# Design review: an antibody Fv against a KTSC domain-containing protein

The target was a KTSC domain-containing protein from Enterobacterales, possibly a single domain of a longer chain. The binder was an antibody Fv.

Target sequence: MLFQDVTSSKIKTIGYYPSEKILEIVFIASGTYQYVGVSAKTHKAFLEAKSKGRFFDGVIKDKYLCRKIG

Starting design: VH: EVQLVQSGRGLVRPGGSLRLSCAASGFTFSNYDMSWVRQGPGMGLEWVSTILGGINYTYYVDSVKGRFTISRDNSKDTLFLHMTSLRAEDTAVYYCAKHSWPYLPFSSFGSWGQGTLVTVSS VL: DIVMTQSPSTLSASVGDRVTITCRASQSISNYLAWYQQKPGKAPKLLMYKASNLHTGVPSRFSGSGSGTEFTLTISSLQTDDFATYYCQKLGTGQSTFGPGTKVEIK

Modelled complex:
Amino acid sequence: MLFQDVTSSKIKTIGYYPSEKILEIVFIASGTYQYVGVSAKTHKAFLEAKSKGRFFDGVIKDKYLCRKIG
Amino acid sequence: EVQLVQSGRGLVRPGGSLRLSCAASGFTFSNYDMSWVRQGPGMGLEWVSTILGGINYTYYVDSVKGRFTISRDNSKDTLFLHMTSLRAEDTAVYYCAKHSWPYLPFSSFGSWGQGTLVTVSS
Amino acid sequence: DIVMTQSPSTLSASVGDRVTITCRASQSISNYLAWYQQKPGKAPKLLMYKASNLHTGVPSRFSGSGSGTEFTLTISSLQTDDFATYYCQKLGTGQSTFGPGTKVEIK
Repeated sequence: MLFQDVTSSKIKTIGYYPSEKILEIVFIASGTYQYVGVSAKTHKAFLEAKSKGRFFDGVIKDKYLCRKIG
Repeated sequence: EVQLVQSGRGLVRPGGSLRLSCAASGFTFSNYDMSWVRQGPGMGLEWVSTILGGINYTYYVDSVKGRFTISRDNSKDTLFLHMTSLRAEDTAVYYCAKHSWPYLPFSSFGSWGQGTLVTVSS
Repeated sequence: DIVMTQSPSTLSASVGDRVTITCRASQSISNYLAWYQQKPGKAPKLLMYKASNLHTGVPSRFSGSGSGTEFTLTISSLQTDDFATYYCQKLGTGQSTFGPGTKVEIK
């Protein structure tokens, strides 16, 4: 279980559950969401992206089932 | 009071099918991840499958993949395990279990059903 | 995959004894471990979560400790209600999540 605060206008925190392949994103304005079926490779690429917001919009958003948890 | 009430006891031949059910009450069912855990005669506990709350996403132990399907009906607060291609080694008491916290698949099993015996006679 | 083991597999004890059960993980699992009690013919019952936190309603004679790869469950003064089988569990949905169990029986 890996959590990291990030610098972004949109995203506060990125977390990951490796065994469950769940990506957890705390957004600054819209709450917390869990995205399912996200590989460890995709999580690593997300953390290494220069713009977390652009990576989310291009790679994560609307590509994975998700649930709002907070 | 959290309650998990199981049904669906069965004796089935190898290769047969069976559906187990687990009726939940006393908590907001749709918010909780739910699991099946089994125990063979004289054996320890084995995690079988998990279904997430809020979305229909599932996990299985390798030995049951392609044969077992976990599902839930949130309008009836009921968890199911549909078992097909049953083998003698699937003989066990099957327990449904509620995860301790909502939206936390990485959590303990805080409440358990009474168990359903499934016997696969060979 | 992480393999969970327990020792001893069977333990004979008397009422009033201090009992210690050990659970080991093949790789570090931090404190993500739970303990369960099971009596014959009954469902398991959660005792401890995150290695050392007592579940609601569990008597204070139960305690848990450890982190990383080695964990213990201790019963400070064994009571008649405590004769049962005890399982540890690595939290998560991966394979081999439960230890094989430790049966505590009357001496």

The site combined strand residues Y17, I22, Q34, V36, C66, R67 and I69 with loop residues M1, S19, E20, G37 and L65. Target residues carry no prefix here, while H: and L: mark the binder's heavy and light chains, each numbered sequentially rather than by an antibody scheme.

Each candidate was made from and compared with the template, the best design up to that point. All structures and outcomes were computed, and none was measured in an experiment.

## Y to P at position H:57 and P to R at position H:105

On a quick pass, Y to P at position H:57 with P to R at position H:105 seemed to hurt predicted binding badly. In the template, H:Y57 in CDR-H2 lay against V36, and H:P105 in CDR-H3 against E20 and I22. The candidate could not be placed reliably on the target. Removing an aromatic ring and moving proline from one loop to another could have disturbed both packing and loop shape, but neither replacement could be blamed individually.

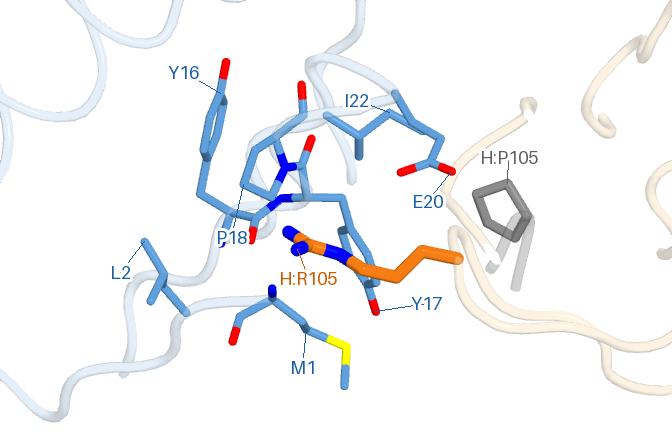
P to R at position H:105, overlaid on the template's pose near Y17, E20 and I22, with the old side chain gray, the new one orange and target residues blue. In every panel, a dashed line is a polar contact in that particular model; the discussion ignores those that don't recur across predictions.

## G to D at position H:53

The change was G to D at position H:53, and the predicted hold on the target became far looser. H:G53 in CDR-H2 had hydrogen-bonded to R67 through its backbone. An acid near an arginine might look attractive, yet no dependable pose emerged. The loop may have needed glycine's small size or backbone freedom to make that bond.

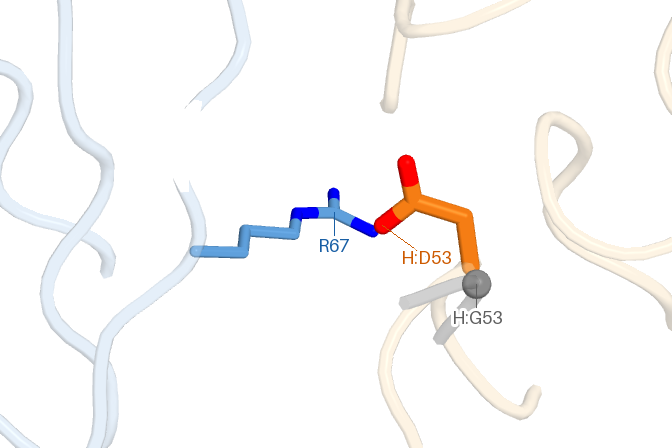
G to D at position H:53, overlaid on the template's pose beside R67.

## Y to K at position H:57

With Y to K at position H:57, predicted binding went down sharply. The tyrosine had covered V36, whereas the lysine candidate had no trustworthy binding geometry. A flexible, charged chain was probably a poor substitute for a broad ring against valine. Losing that ring could also have contributed to the earlier result with proline.

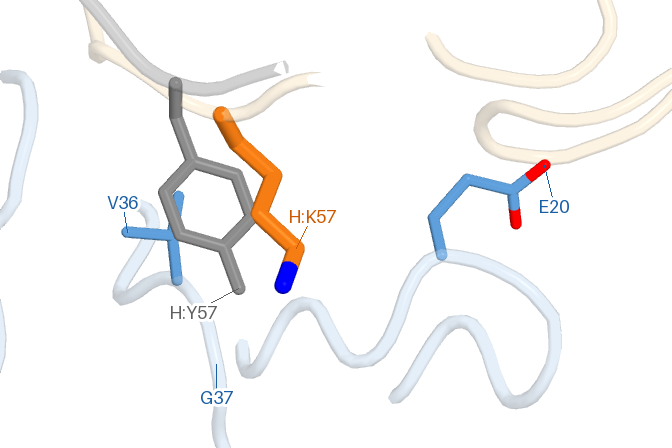
Y to K at position H:57, overlaid on the template's pose near E20, V36 and G37.

## L to F at position H:104 and F to Y at position H:106

Under L to F at position H:104 and F to Y at position H:106, both in CDR-H3, predicted binding was better. H:L104 had grazed Y17 and R67, and H:F104 only grazed Y17. H:Y106 kept the old ring's contact with Y17, added packing against M1 and hydrogen-bonded to the M1 backbone. The new hydroxyl offered a plausible explanation, although the replacements were never tested separately. Both entered the template.

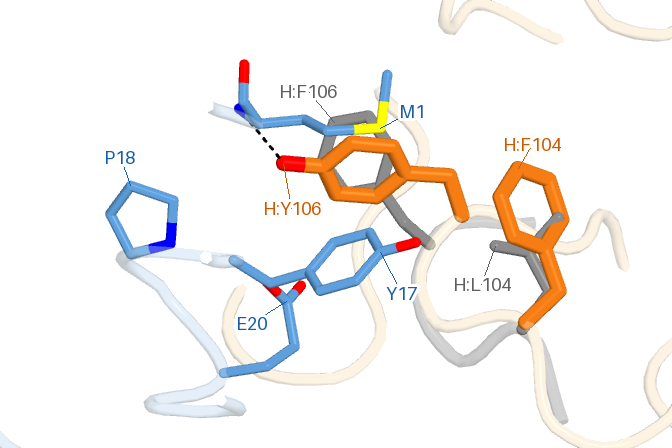
L to F at position H:104 and F to Y at position H:106, with M1, Y17, P18 and E20.

## D to E at position H:33 and G to L at position L:92

The candidate with D to E at position H:33 and G to L at position L:92 had far lower predicted affinity than the template. H:D33 in CDR-H1 had formed a salt bridge with R67, and L:G92 in CDR-L3 had only brushed E20. No reliable complex was obtained. Glutamate kept the charge but may have overreached, or leucine may have crowded its loop; the pair left this unresolved.

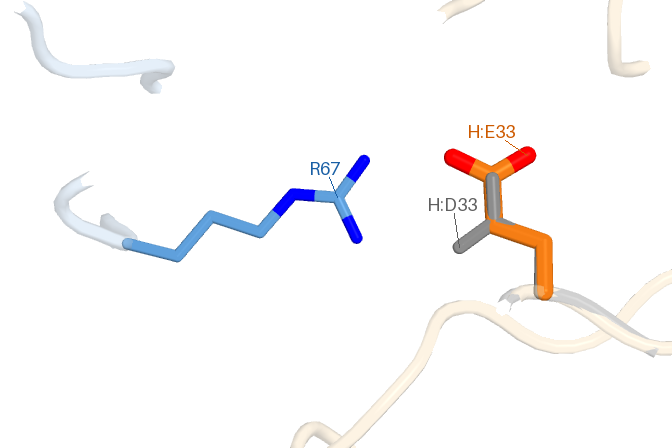
D to E at position H:33, overlaid on the template's pose beside R67.

## Y to H at position H:59

At first look, Y to H at position H:59 seemed to hurt predicted binding. The CDR-H2 tyrosine had rested against E20 and hydrogen-bonded to its backbone. Histidine kept the packing but lost the bond, presumably for lack of reach. H:Y57 gained hydrogen bonds to the backbones of E20 and G37, which apparently did not compensate.

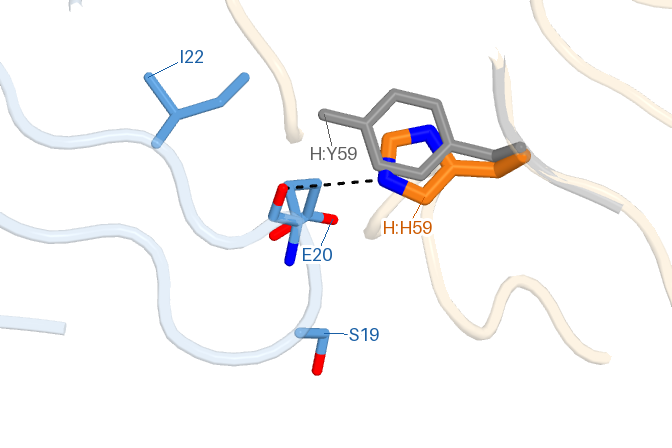
Y to H at position H:59, with S19, E20 and I22.

## P to F at position H:105 and T to S at position L:93

Changing P to F at position H:105 and T to S at position L:93 made the modelled hold much looser. H:F105 kept proline's contacts in this template, Y17 and E20, and added I22. L:S93 in CDR-L3 preserved threonine's backbone hydrogen bond to E20. The contacts therefore did not explain the drop. Proline may have shaped CDR-H3, but its replacement was never tested alone.

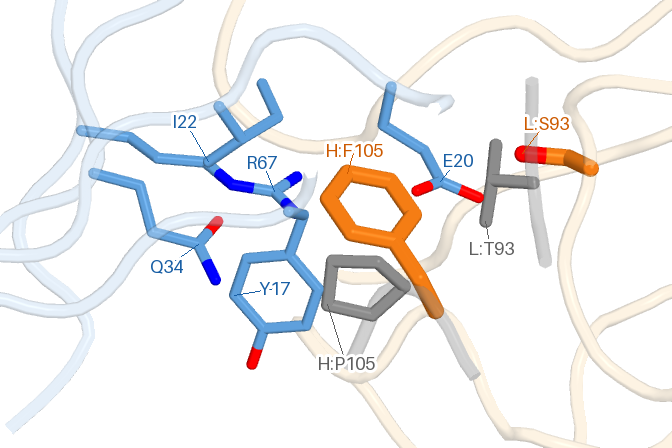
P to F at position H:105 and T to S at position L:93, with Y17, E20, I22, Q34 and R67.

## Y to W at position H:103

With Y to W at position H:103, predicted binding stayed about where it was. Both residues at this CDR-H3 position leaned on R67 and I69 and hydrogen-bonded to Q34 through their backbone. The larger ring fitted but found no new partner, and the template kept tyrosine.

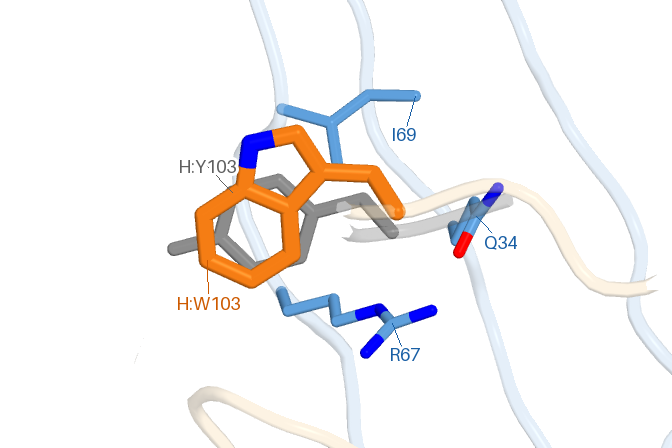
Y to W at position H:103, with Q34, R67 and I69.

## Y to K at position H:59

Under Y to K at position H:59, predicted binding was worse. Lysine only skimmed S19 and E20, giving up tyrosine's packing and hydrogen bond without forming a salt bridge to the glutamate. The bond from H:Y106 to M1 also disappeared. Together with the histidine result, this suggested that a ring with a well-placed hydroxyl suited E20 better than an opposite charge.

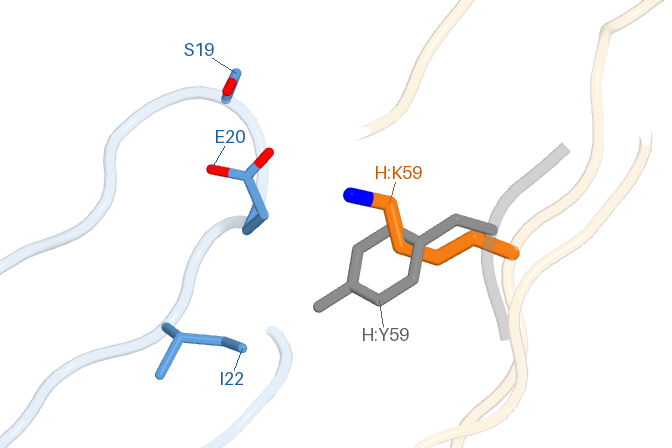
Y to K at position H:59, with S19, E20 and I22.

## D to W at position H:33

Replacing D to W at position H:33 greatly decreased predicted affinity relative to the template. The acid that had paired with R67 was gone, and the pose became uncertain. Tryptophan can stack against arginine, but here the lost charge, the added bulk or both seemed to outweigh that possibility.

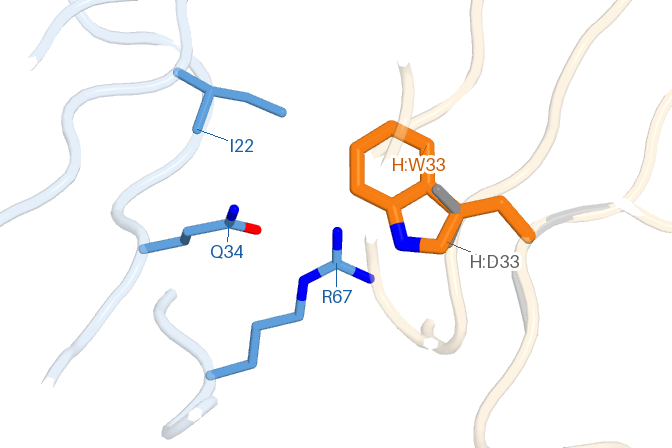
D to W at position H:33, overlaid on the template's pose near I22, Q34 and R67.

## G to S at position L:94

On a quick pass, G to S at position L:94 seemed roughly neutral for predicted binding. The CDR-L3 glycine had bonded to E20 through its backbone, while serine bonded to the backbone of S19 instead. H:Y106 again lost its hydrogen bond to M1, so that bond appeared dispensable. The template kept glycine.

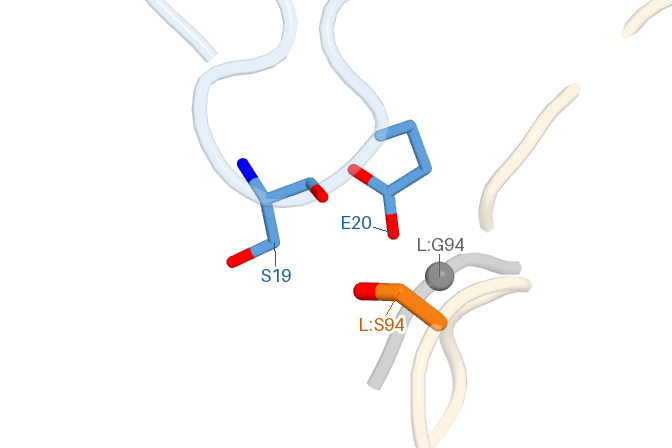
G to S at position L:94, with S19 and E20.

## Y to F at position H:103

The change of Y to F at position H:103 left the predicted hold neither clearly tighter nor looser. Phenylalanine retained the backbone bond to Q34 and the packing against R67 and I69. As with tryptophan, an aromatic face seemed sufficient and the hydroxyl unnecessary. The replacement was not carried forward.

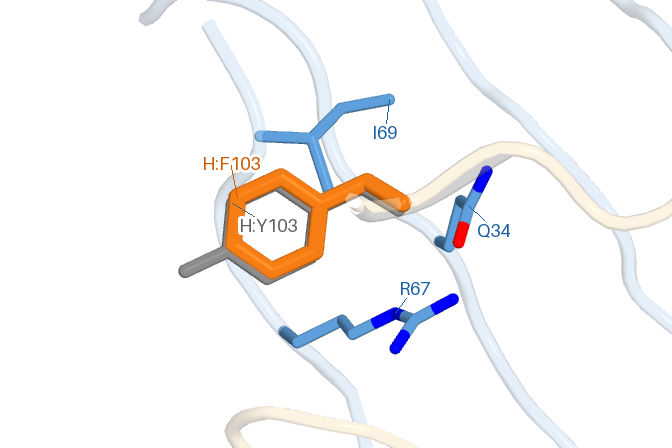
Y to F at position H:103, with Q34, R67 and I69.

## D to G at position H:33

With D to G at position H:33, predicted binding fell steeply. Glycine could not form the salt bridge with R67, and the binder found no convincing placement. Since this replacement added no bulk, crowding could not account for every loss at this position. The likeliest requirement was aspartate itself, with its charge on a short side chain.

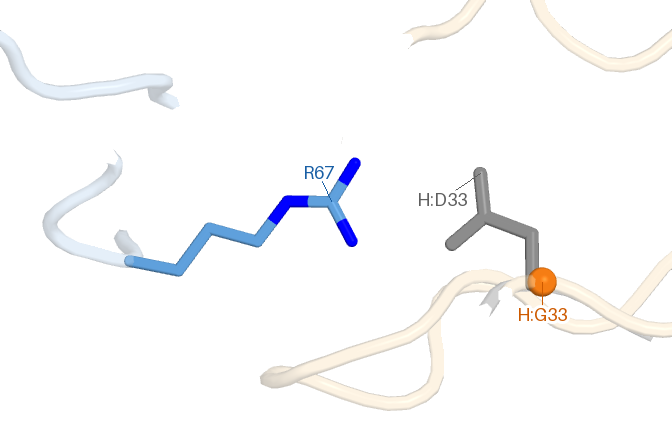
D to G at position H:33, overlaid on the template's pose beside R67.

## L to Y at position H:52

Under L to Y at position H:52, predicted binding was far worse. The CDR-H2 leucine had sat against R67. Tyrosine kept that contact and reached I22 and V36 as well, while H:Y106 lost its bond to M1. These contacts did not explain so large a decline, though the bigger ring may have strained the fit around R67.

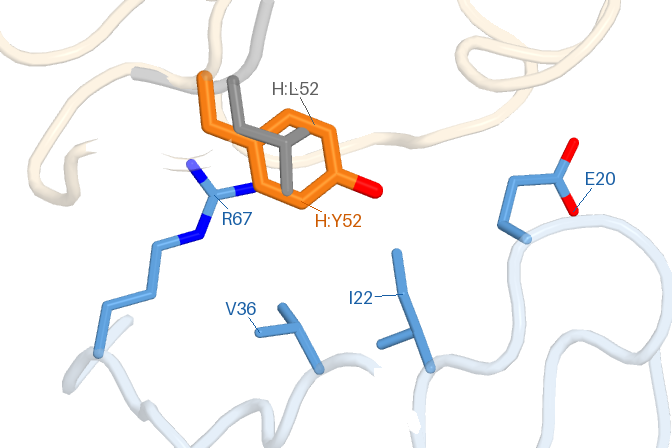
L to Y at position H:52, with E20, I22, V36 and R67.

## H to G at position H:99

The candidate with H to G at position H:99 had higher predicted affinity than the template. Neither residue at this CDR-H3 position touched the target consistently. Further along the loop, H:F104 settled against Y17 and H:P105 lost its packing with E20. The benefit was probably indirect, with glycine giving the loop room to adjust. The replacement joined the template.

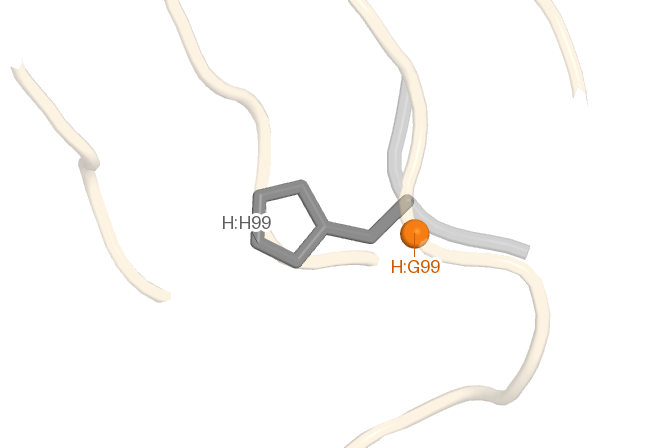
H to G at position H:99, with no target residue close enough to be drawn.

## Y to R at position H:103

At first look, Y to R at position H:103 seemed to hurt predicted binding. Arginine kept tyrosine's backbone bond to Q34 and its packing with R67 and I69, and added hydrogen bonds to R67 and the backbone of target residue K68. However, H:F104 lost its packing against Y17. Placing a positive charge beside R67 and K68 may have cost more than the new bonds returned, a penalty the neutral aromatics avoided.

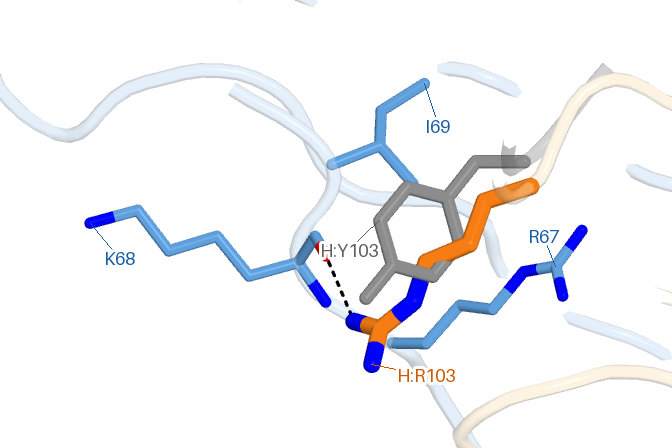
Y to R at position H:103, with R67, K68 and I69.

## G to D at position H:53 and Y to W at position L:32

Changing G to D at position H:53 and Y to W at position L:32 made the predicted hold far looser. H:G53 had supplied a backbone bond to R67, and L:Y32 in CDR-L1 had lain against M1. The candidate had no dependable pose. The aspartate had done the same alone in an earlier template, so little could be learned about the tryptophan.

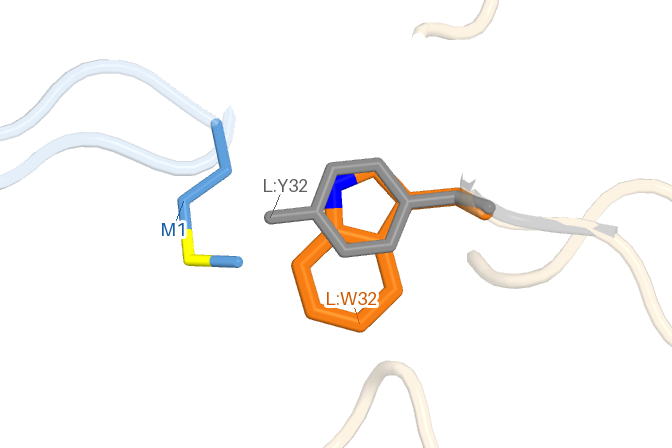
Y to W at position L:32, overlaid on the template's pose beside M1.

## P to G at position H:102

With P to G at position H:102, predicted binding went up. Neither residue made lasting contact with the target, but the neighboring part of CDR-H3 rearranged. H:F104 moved from Y17 to E20 and I22 and took over the backbone hydrogen bond to Q34 from H:Y103. H:I55 in CDR-H2 lost its contact with L65. Releasing proline's backbone constraint may have let the phenylalanine reach a better seat. This candidate became the template.

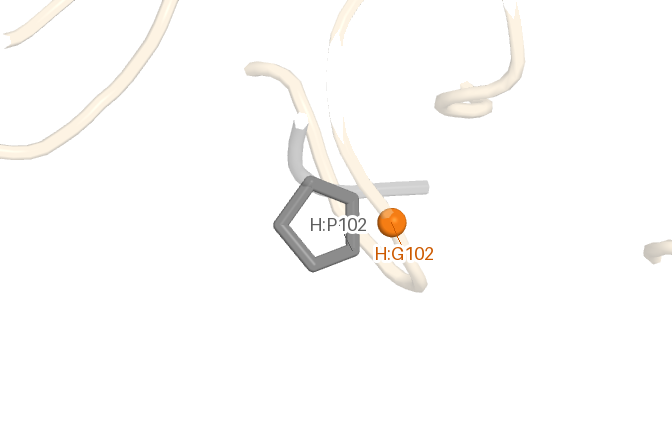
P to G at position H:102, with no target residue close enough to be drawn.

## The resulting design

The best design carried H to G at position H:99, P to G at position H:102, L to F at position H:104 and F to Y at position H:106, with the light chain unchanged. It was predicted to bind far better than the starting design, and its interface was modelled with confidence.

Final design: VH: EVQLVQSGRGLVRPGGSLRLSCAASGFTFSNYDMSWVRQGPGMGLEWVSTILGGINYTYYVDSVKGRFTISRDNSKDTLFLHMTSLRAEDTAVYYCAKGSWGYFPYSSFGSWGQGTLVTVSS VL: DIVMTQSPSTLSASVGDRVTITCRASQSISNYLAWYQQKPGKAPKLLMYKASNLHTGVPSRFSGSGSGTEFTLTISSLQTDDFATYYCQKLGTGQSTFGPGTKVEIK

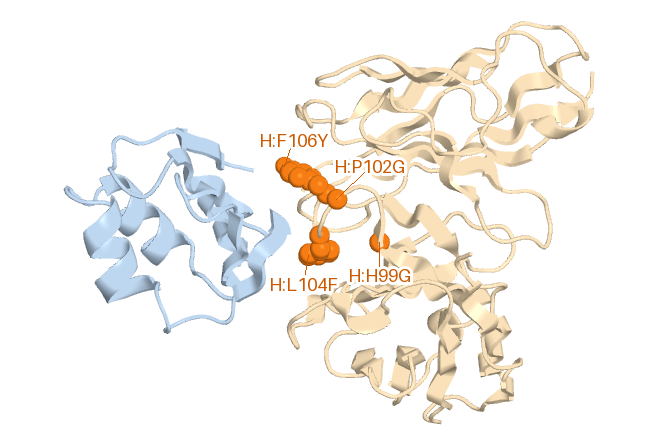
The whole final complex, with the target pale blue, the binder pale orange and side chains that differ from the start as orange spheres.

## What the predictions favored for this target

R67 appeared to anchor the interface. The predictions favored aspartate at H:33 for the salt bridge, glycine at H:53 for the backbone bond and leucine rather than tyrosine at H:52. Beside them, H:I55, which was never varied, covered V36, C66 and R67, and H:Y57 supplied a ring against V36.

Around E20 and I22, the favored side chains were uncharged. H:Y59 provided packing and a hydrogen bond to the E20 backbone, joined by H:F104 and H:P105. L:T93 rested against E20, and the backbone of L:G94 bonded to S19 and E20, although serine was tolerated there. H:Y106 covered Y17 and M1, with L:Y32 also against M1. At H:103, near I69, tyrosine, phenylalanine and tryptophan were comparable in the template where they were tried.

The predictions also favored glycine at H:99 and H:102, away from the target, probably because it let CDR-H3 seat its aromatic residues. They argued against removing the acid at H:33, adding one at H:53, or placing positive charges at H:57, H:59 or H:103. Extra contacts alone were a poor guide, since several candidates gained them and were still predicted to bind less well.